Mutating a nanobody against TusA

The nanobody covered a surface of TusA, a sulfur carrier protein from Escherichia coli O157:H7, made up of a strand near the N-terminus, its flanking loops, neighbouring strands and the end of a helix. All structures and binding outcomes here were computed, not measured.

Target sequence: MTDLFSSPDHTLDALGLRCPEPVMMVRKTVRNMQPGETLLIIADDPATTRDIPGFCTFMEHELVAKETDGLPYRYLIRKGG

Starting nanobody: DVQLVESGGGLVQPGGSLRLSCAASGFVSSLNPMGWFRQAPGKEREFIGAILLRLGEIFYAVSVKGRFTISRDNSKNTLYLQMNSLRPEDTAVYYCAAGIGVMSRRADWYDYWGQGTLVTVSS

Predicted complex (target, then binder):
């Protein structure tokens, strides 16, 4: 079993942040990444379960994996481009 | 202003151990993460590991996992790197680094750096 969450290029600590702040921080962070790099996002706002997948779709980034069954939520994304 | 000061470097034989310290001072309340990099002669700085201070979660480079341990002393704003089973290829200048909100394996994502402490592993 490959643990995709164990070797991200970057990790954003978004605990305690509430909509729209988590997605705003994700957008800012991804802007500074190079294409193909991965970002692990750690969050506890339920809005992120919709907002982060939506961000990936609109911005053409890959949602590689997510764990949202319990807190904290974890999302691994890969910058497109 | 934030200052990071490393200490504890020196000469050690292969298989030996060494503990590095990084003392943080100044406006330290915003620091997250803190971590360690190293730079061997002629090479780029290499990520060793970092701790997300709020979460307490620690990330290590594969090359050092199982041999190096990061810990901290909350009362003294001090980060430690315990290095065990040292090898000649661990010879490098070791740097403490700190960022604001994002942990990264890339050195150019960290805002604050110490002066470095030399570790030499040689028989």
């Amino acid at each position: 079993m490959t643990d995709l969450f164990s070797s991200p290029d970057h990790t954003l600590d978004a605990l305690g942040l509430r909509c729209p702040e988590p997605v705003m921080m994700v957008r800012k962070t991804v802007r500074n990444m190079q294409p193909g790099e991965t970002l692990l996002i750690i969050a506890d706002d339920p809005a992120t379960t919709r907002d982060i997948p939506g961000f990936c779709t609109f911005m053409e980034h890959e949602l590689v994996a997510k764990e949202t069954d319990g807190l904290p939520y974890r999302y691994l994304i890969r910058k497109g481009g | 202003d934030v200052q990071l000061v490393e200490s504890g470097g020196g000469l050690v034989q292969p298989g030996g151990s060494l503990r590095l310290s990084c003392a943080a001072s100044g406006f330290v309340s915003s620091l997250n993460p803190m971590g360690w990099f190293r730079q061997a002669p002629g090479k780029e700085r290499e990520f060793i590991g970092a701790i997300l201070l709020r979460l307490g979660e620690i990330f290590y480079a594969v090359s050092v996992k199982g041999r190096f341990t990061i810990s901290r002393d909350n009362s003294k704003n001090t980060l430690y790197l315990q290095m065990n089973s040292l090898r000649p290829e661990d010879t490098a200048v070791y740097y403490c680094a700190a960022g604001i909100g994002v942990m990264s394996r890339r050195a150019d994502w960290y805002d604050y750096w110490g002066q470095g402490t030399l570790v030499t592993v040689s028989s």

Numbering is sequential along each chain and follows no antibody scheme. In the starting model, the binder's CDR3 formed backbone hydrogen bonds with target D9, T11 and D13, while CDR2 reached target D13, L15, I42 and R74. Each trial mutated the parent sequence, meaning the best design up to that point.

Trial 1 made V102Y in CDR3, where the valine rested against target T29. Predicted target engagement was greatly reduced relative to the parent sequence, which was kept. No reliable binding arrangement emerged, suggesting too little room for an aromatic ring beside the helix.

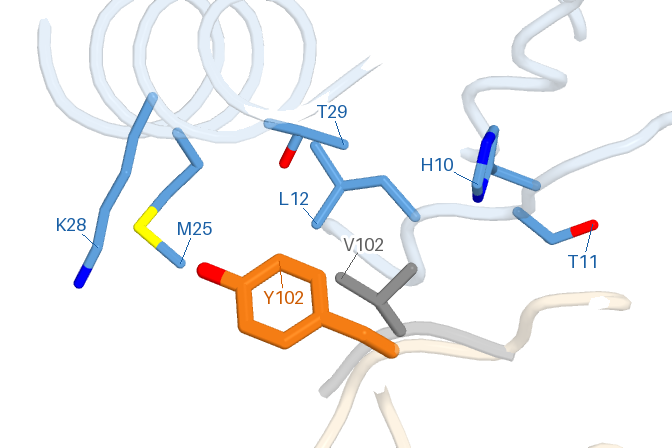
V102Y near target H10, L12 and T29, with the old side chain gray, the new one orange and target residues blue. Here and below, any dashes link polar atoms that lie close in one sampled model; the discussion ignores those that don't recur across predictions.

Trial 2 brought W109Y to CDR3, where the tryptophan lay against target H10, T29, N32 and M33. It helped predicted binding and was carried forward. Tyrosine gave up target M33 but hydrogen-bonded to the T29 backbone, and binder R106 reached the target N32 backbone. These bonds may have outweighed the loss of binder E57's salt bridge to target R74.

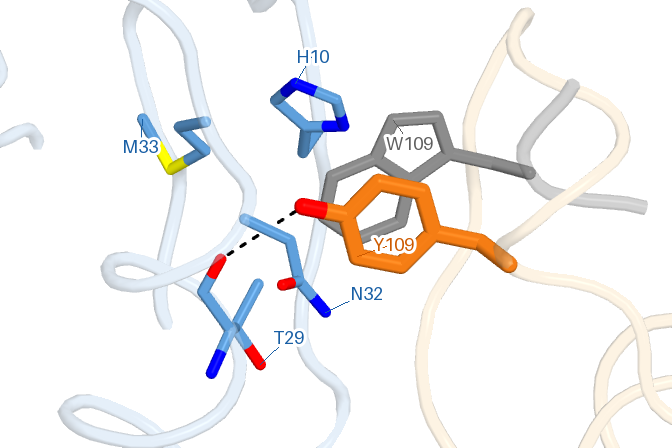
W109Y with target H10, T29, N32 and M33.

Trial 3 made V102T, again replacing the valine against target T29. With it introduced, predicted binding stayed about the same, and the parent sequence stood. Threonine, similar to valine in size and branching, traded packing for a hydrogen bond to T29, apparently an even exchange.

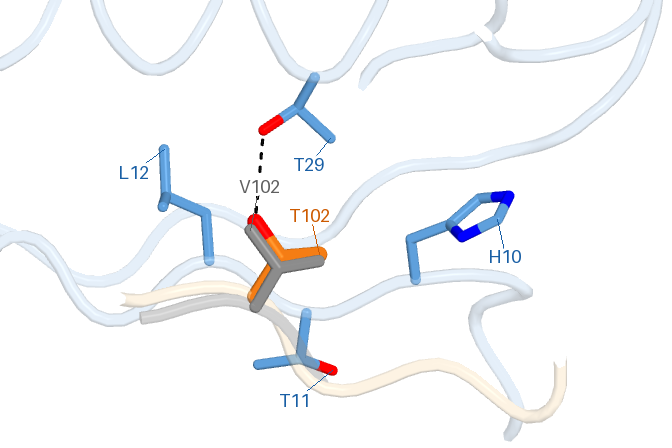
V102T with target H10, T11, L12 and T29.

Trial 4 combined E57L, V102T and Y109F. Binder E57, in CDR2, had no steady partner, V102 touched target T29, and Y109 met target H10, T29 and N32. The set weakened predicted affinity and was dropped. L57 found no partner, T102 hydrogen-bonded to target T29, and F109 touched target H10, N32 and M33. Losing the tyrosine hydroxyl's backbone bond was a plausible cost, though it was not isolated.

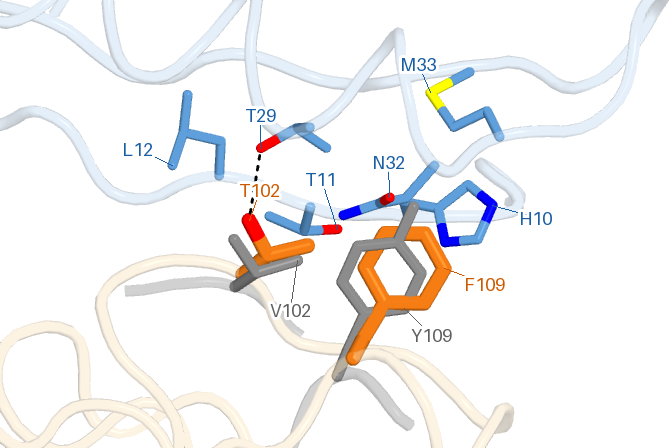
Y109F and V102T with target H10, T29, N32 and M33.

Trial 5 combined R54K, V102L and S104L. Binder R54 formed a salt bridge with target D13, V102 touched target T29, and S104 nestled against target H10 with a hydrogen bond. The prediction read as a large loss in affinity, and the set was discarded. The complex could not be modelled with confidence. The larger leucines may have crowded CDR3, but no single mutation could be blamed.

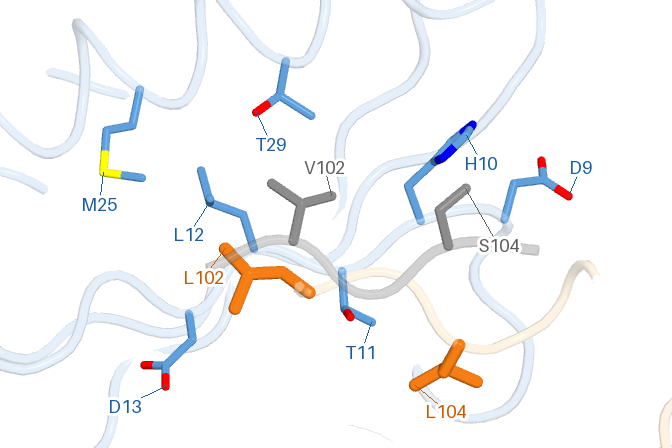
V102L and S104L with target D9, H10 and T29.

Trial 6 made L55K in CDR2, where leucine sat against target L15 and I42. The variant was predicted to be a far weaker binder than the parent sequence and was set aside. It found no dependable placement, probably because this hydrophobic patch accommodated a charge poorly.

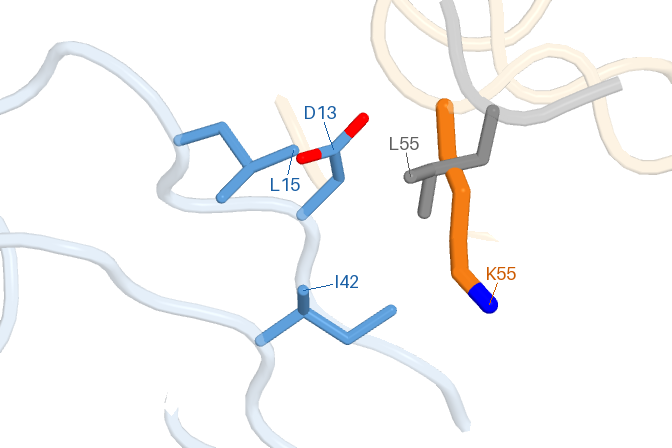
L55K with target D13, L15 and I42.

Trial 7 made M103L in CDR3, where methionine touched target T11 and shared a backbone hydrogen bond with it. Predicted engagement improved slightly, and the mutation joined the parent sequence. Leucine kept the backbone bond without the packing, while binder R105 gained a salt bridge to target D9. The main chain seemed to provide this position's key contact.

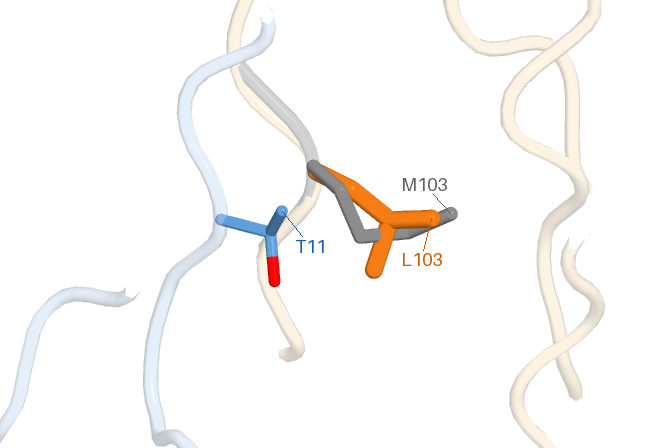
M103L with target T11.

Trial 8 turned to the reversal Y109W. The tyrosine touched target H10, T29 and N32 and hydrogen-bonded to the T29 and M33 backbones. The mutation helped predicted binding and was kept. Tryptophan lost those bonds but extended the packing to M33, while binder F59 met target P8 and binder R105 formed a backbone bond with target D9. The parent sequence now carried L103, so context may have mattered, but the contacts did not clearly explain why opposite swaps both helped.

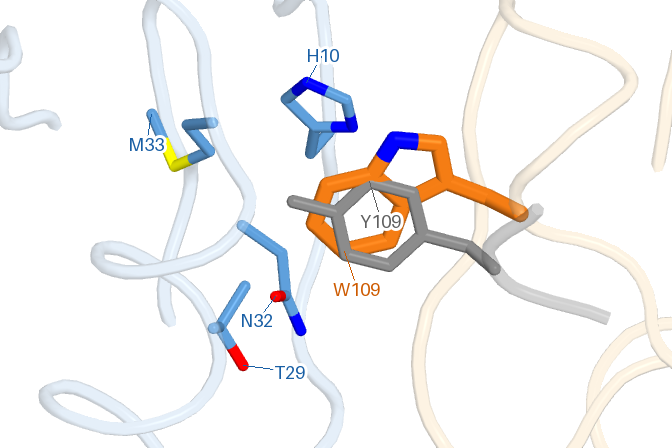
Y109W with target H10, T29, N32 and M33.

Trial 9 made L52T in CDR2, where leucine only grazed target T11, D13 and I42. With threonine in place, predicted binding weakened sharply, so leucine stayed. T52 made no steady contact, and binder N32 and G101 lost their hydrogen bonds to target D13, although binder R54 and L55 gained contacts there. Despite its light touch, leucine may have held the surrounding loops in position.

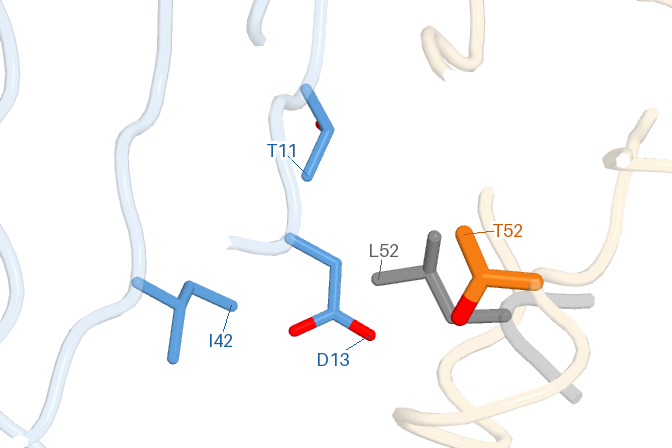
L52T with target T11, D13 and I42.

Trial 10 made S104Q, replacing the CDR3 serine that touched and hydrogen-bonded to target H10. It greatly weakened predicted affinity and was dropped. No trustworthy complex resulted. Glutamine can also form hydrogen bonds, so its length was the likelier problem.

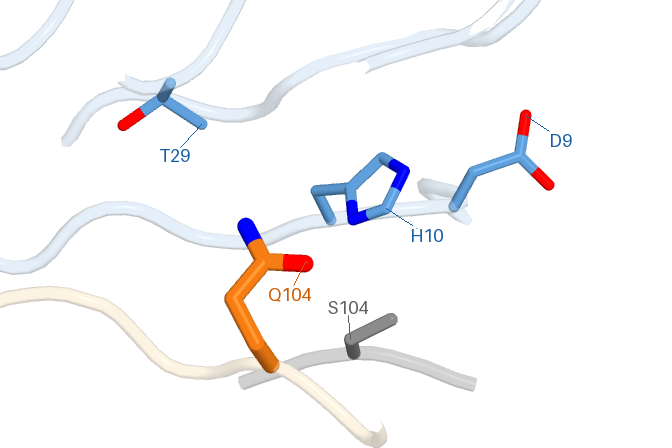
S104Q with target D9, H10 and T29.

Trial 11 made E57R. In the parent sequence, this glutamate once again formed a salt bridge with target R74. The prediction pointed to a loss in affinity, and glutamate was retained. Arginine hydrogen-bonded to the target F5 backbone but lay close to R74, probably turning attraction into repulsion.

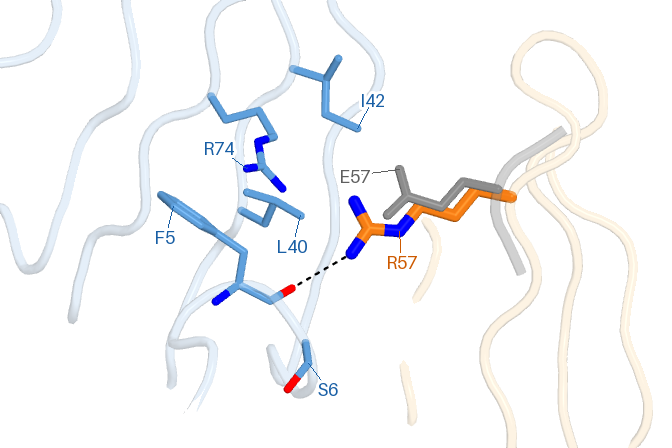
E57R with target F5, L40, I42 and R74.

Trial 12 combined L55R, E57L and L103M. Binder L55 touched target L15 and I42, E57 paired with target R74, and L103 bonded to the target T11 backbone. The variant was modelled as a far weaker binder and was discarded. R55 met target L15 and P72, L57 only brushed target I42, and M103 kept the backbone bond and added packing against target T11. A positive charge at position 55 was the leading suspect, given L55K, though the other mutations may have contributed.

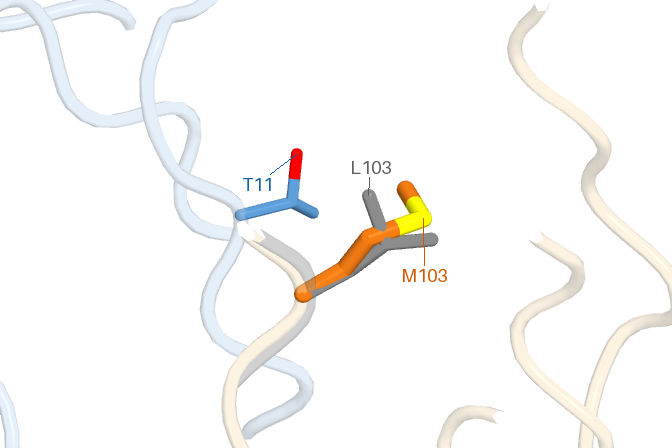
L103M with target T11.

Trial 13 combined L55V, R105E and R106I. Binder L55 covered target L15 and I42, R105 bonded to the target D9 backbone, and R106 formed a salt bridge with target E37. The set lowered predicted affinity and was not kept. V55 retained both partners and added target D13, but E105 lost steady contact, I106 only skimmed target H10, and binder R54 lost its salt bridge to D13. Removing arginines beside an acidic surface was a likely cost.

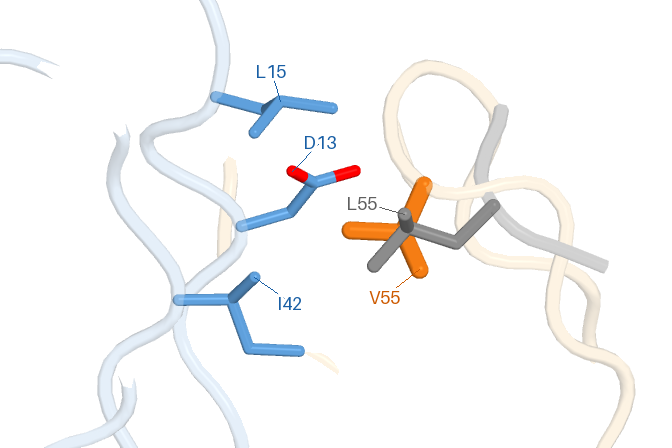
L55V with target D13, L15 and I42.

Trial 14 brought together S29F, L55I and E57L. Binder S29, in CDR1, had no steady contact, L55 touched target L15 and I42, and E57 paired with target R74. The combination helped predicted binding and became the parent sequence. F29 found no steady partner, I55 lightly touched target D13, L15 and I42, and L57 grazed target T11, L40 and I42. Binder L52 settled against target T11 and D13, while binder N32 lost its bond to D13. A more hydrophobic CDR2 may have seated better, but no mutation could be credited alone.

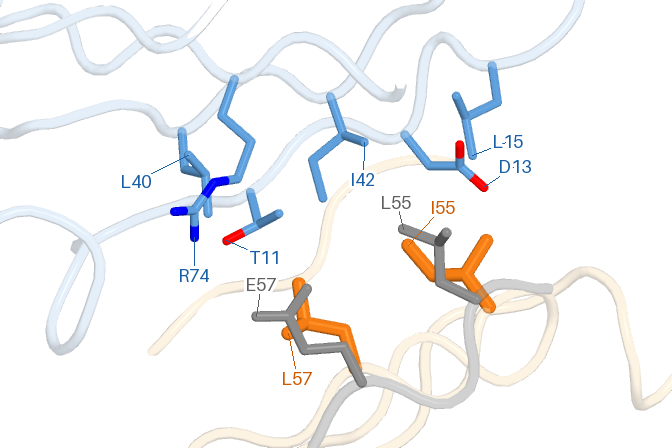
L55I and E57L with target D13, L15, L40, I42 and R74.

Trial 15 made S104N at the serine hydrogen-bonded to target H10. With it introduced, predicted binding weakened greatly, and serine stayed. No convincing complex formed, suggesting that even a modestly larger polar side chain did not fit.

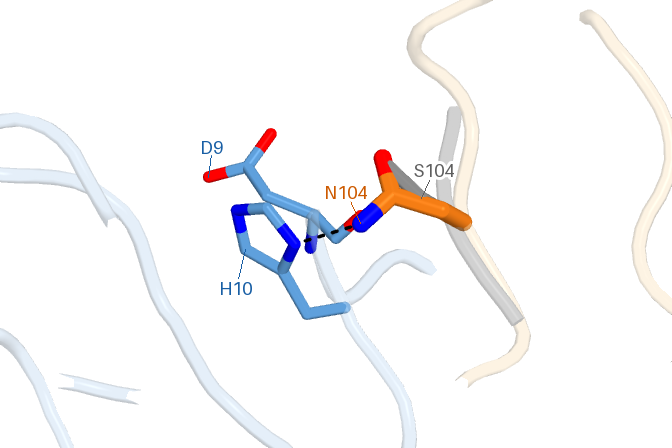
S104N with target D9 and H10.

The best design came from trial 14. It carried S29F, L55I, E57L and M103L, had a confidently modelled interface, and was predicted to bind far better than the starting nanobody.

Final sequence: DVQLVESGGGLVQPGGSLRLSCAASGFVFSLNPMGWFRQAPGKEREFIGAILLRIGLIFYAVSVKGRFTISRDNSKNTLYLQMNSLRPEDTAVYYCAAGIGVLSRRADWYDYWGQGTLVTVSS

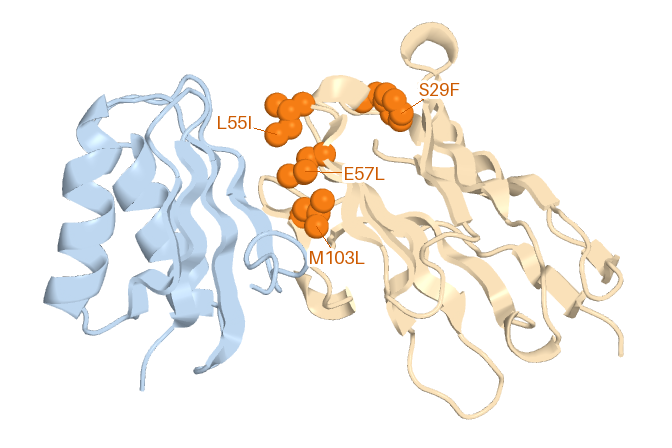
The final complex, with the target pale blue, the binder pale orange and side chains that differ from the start as orange spheres.

The predictions favored a CDR3 that paired its backbone with target T11 and D9 through binder positions 103 and 105, with leucine slightly preferred at 103. They favored small side chains on either side: valine or threonine at 102 against target T29, and serine at 104 against target H10. Tryptophan or tyrosine at 109 covered the patch around target H10, T29 and N32, with tryptophan preferred alongside L103. In CDR2 they favored leucine at 52 and a hydrophobic residue at 55, while the salt bridge at 57 was dispensable in one combination. The best design also kept binder F59 against target S6 and P8, and binder R54, R105 and R106 near target D13, D9 and E37, though none of these was mutated alone. The predictions disfavored added bulk at 102 or 104, a small polar residue at 52, and positive charge at 55 or 57.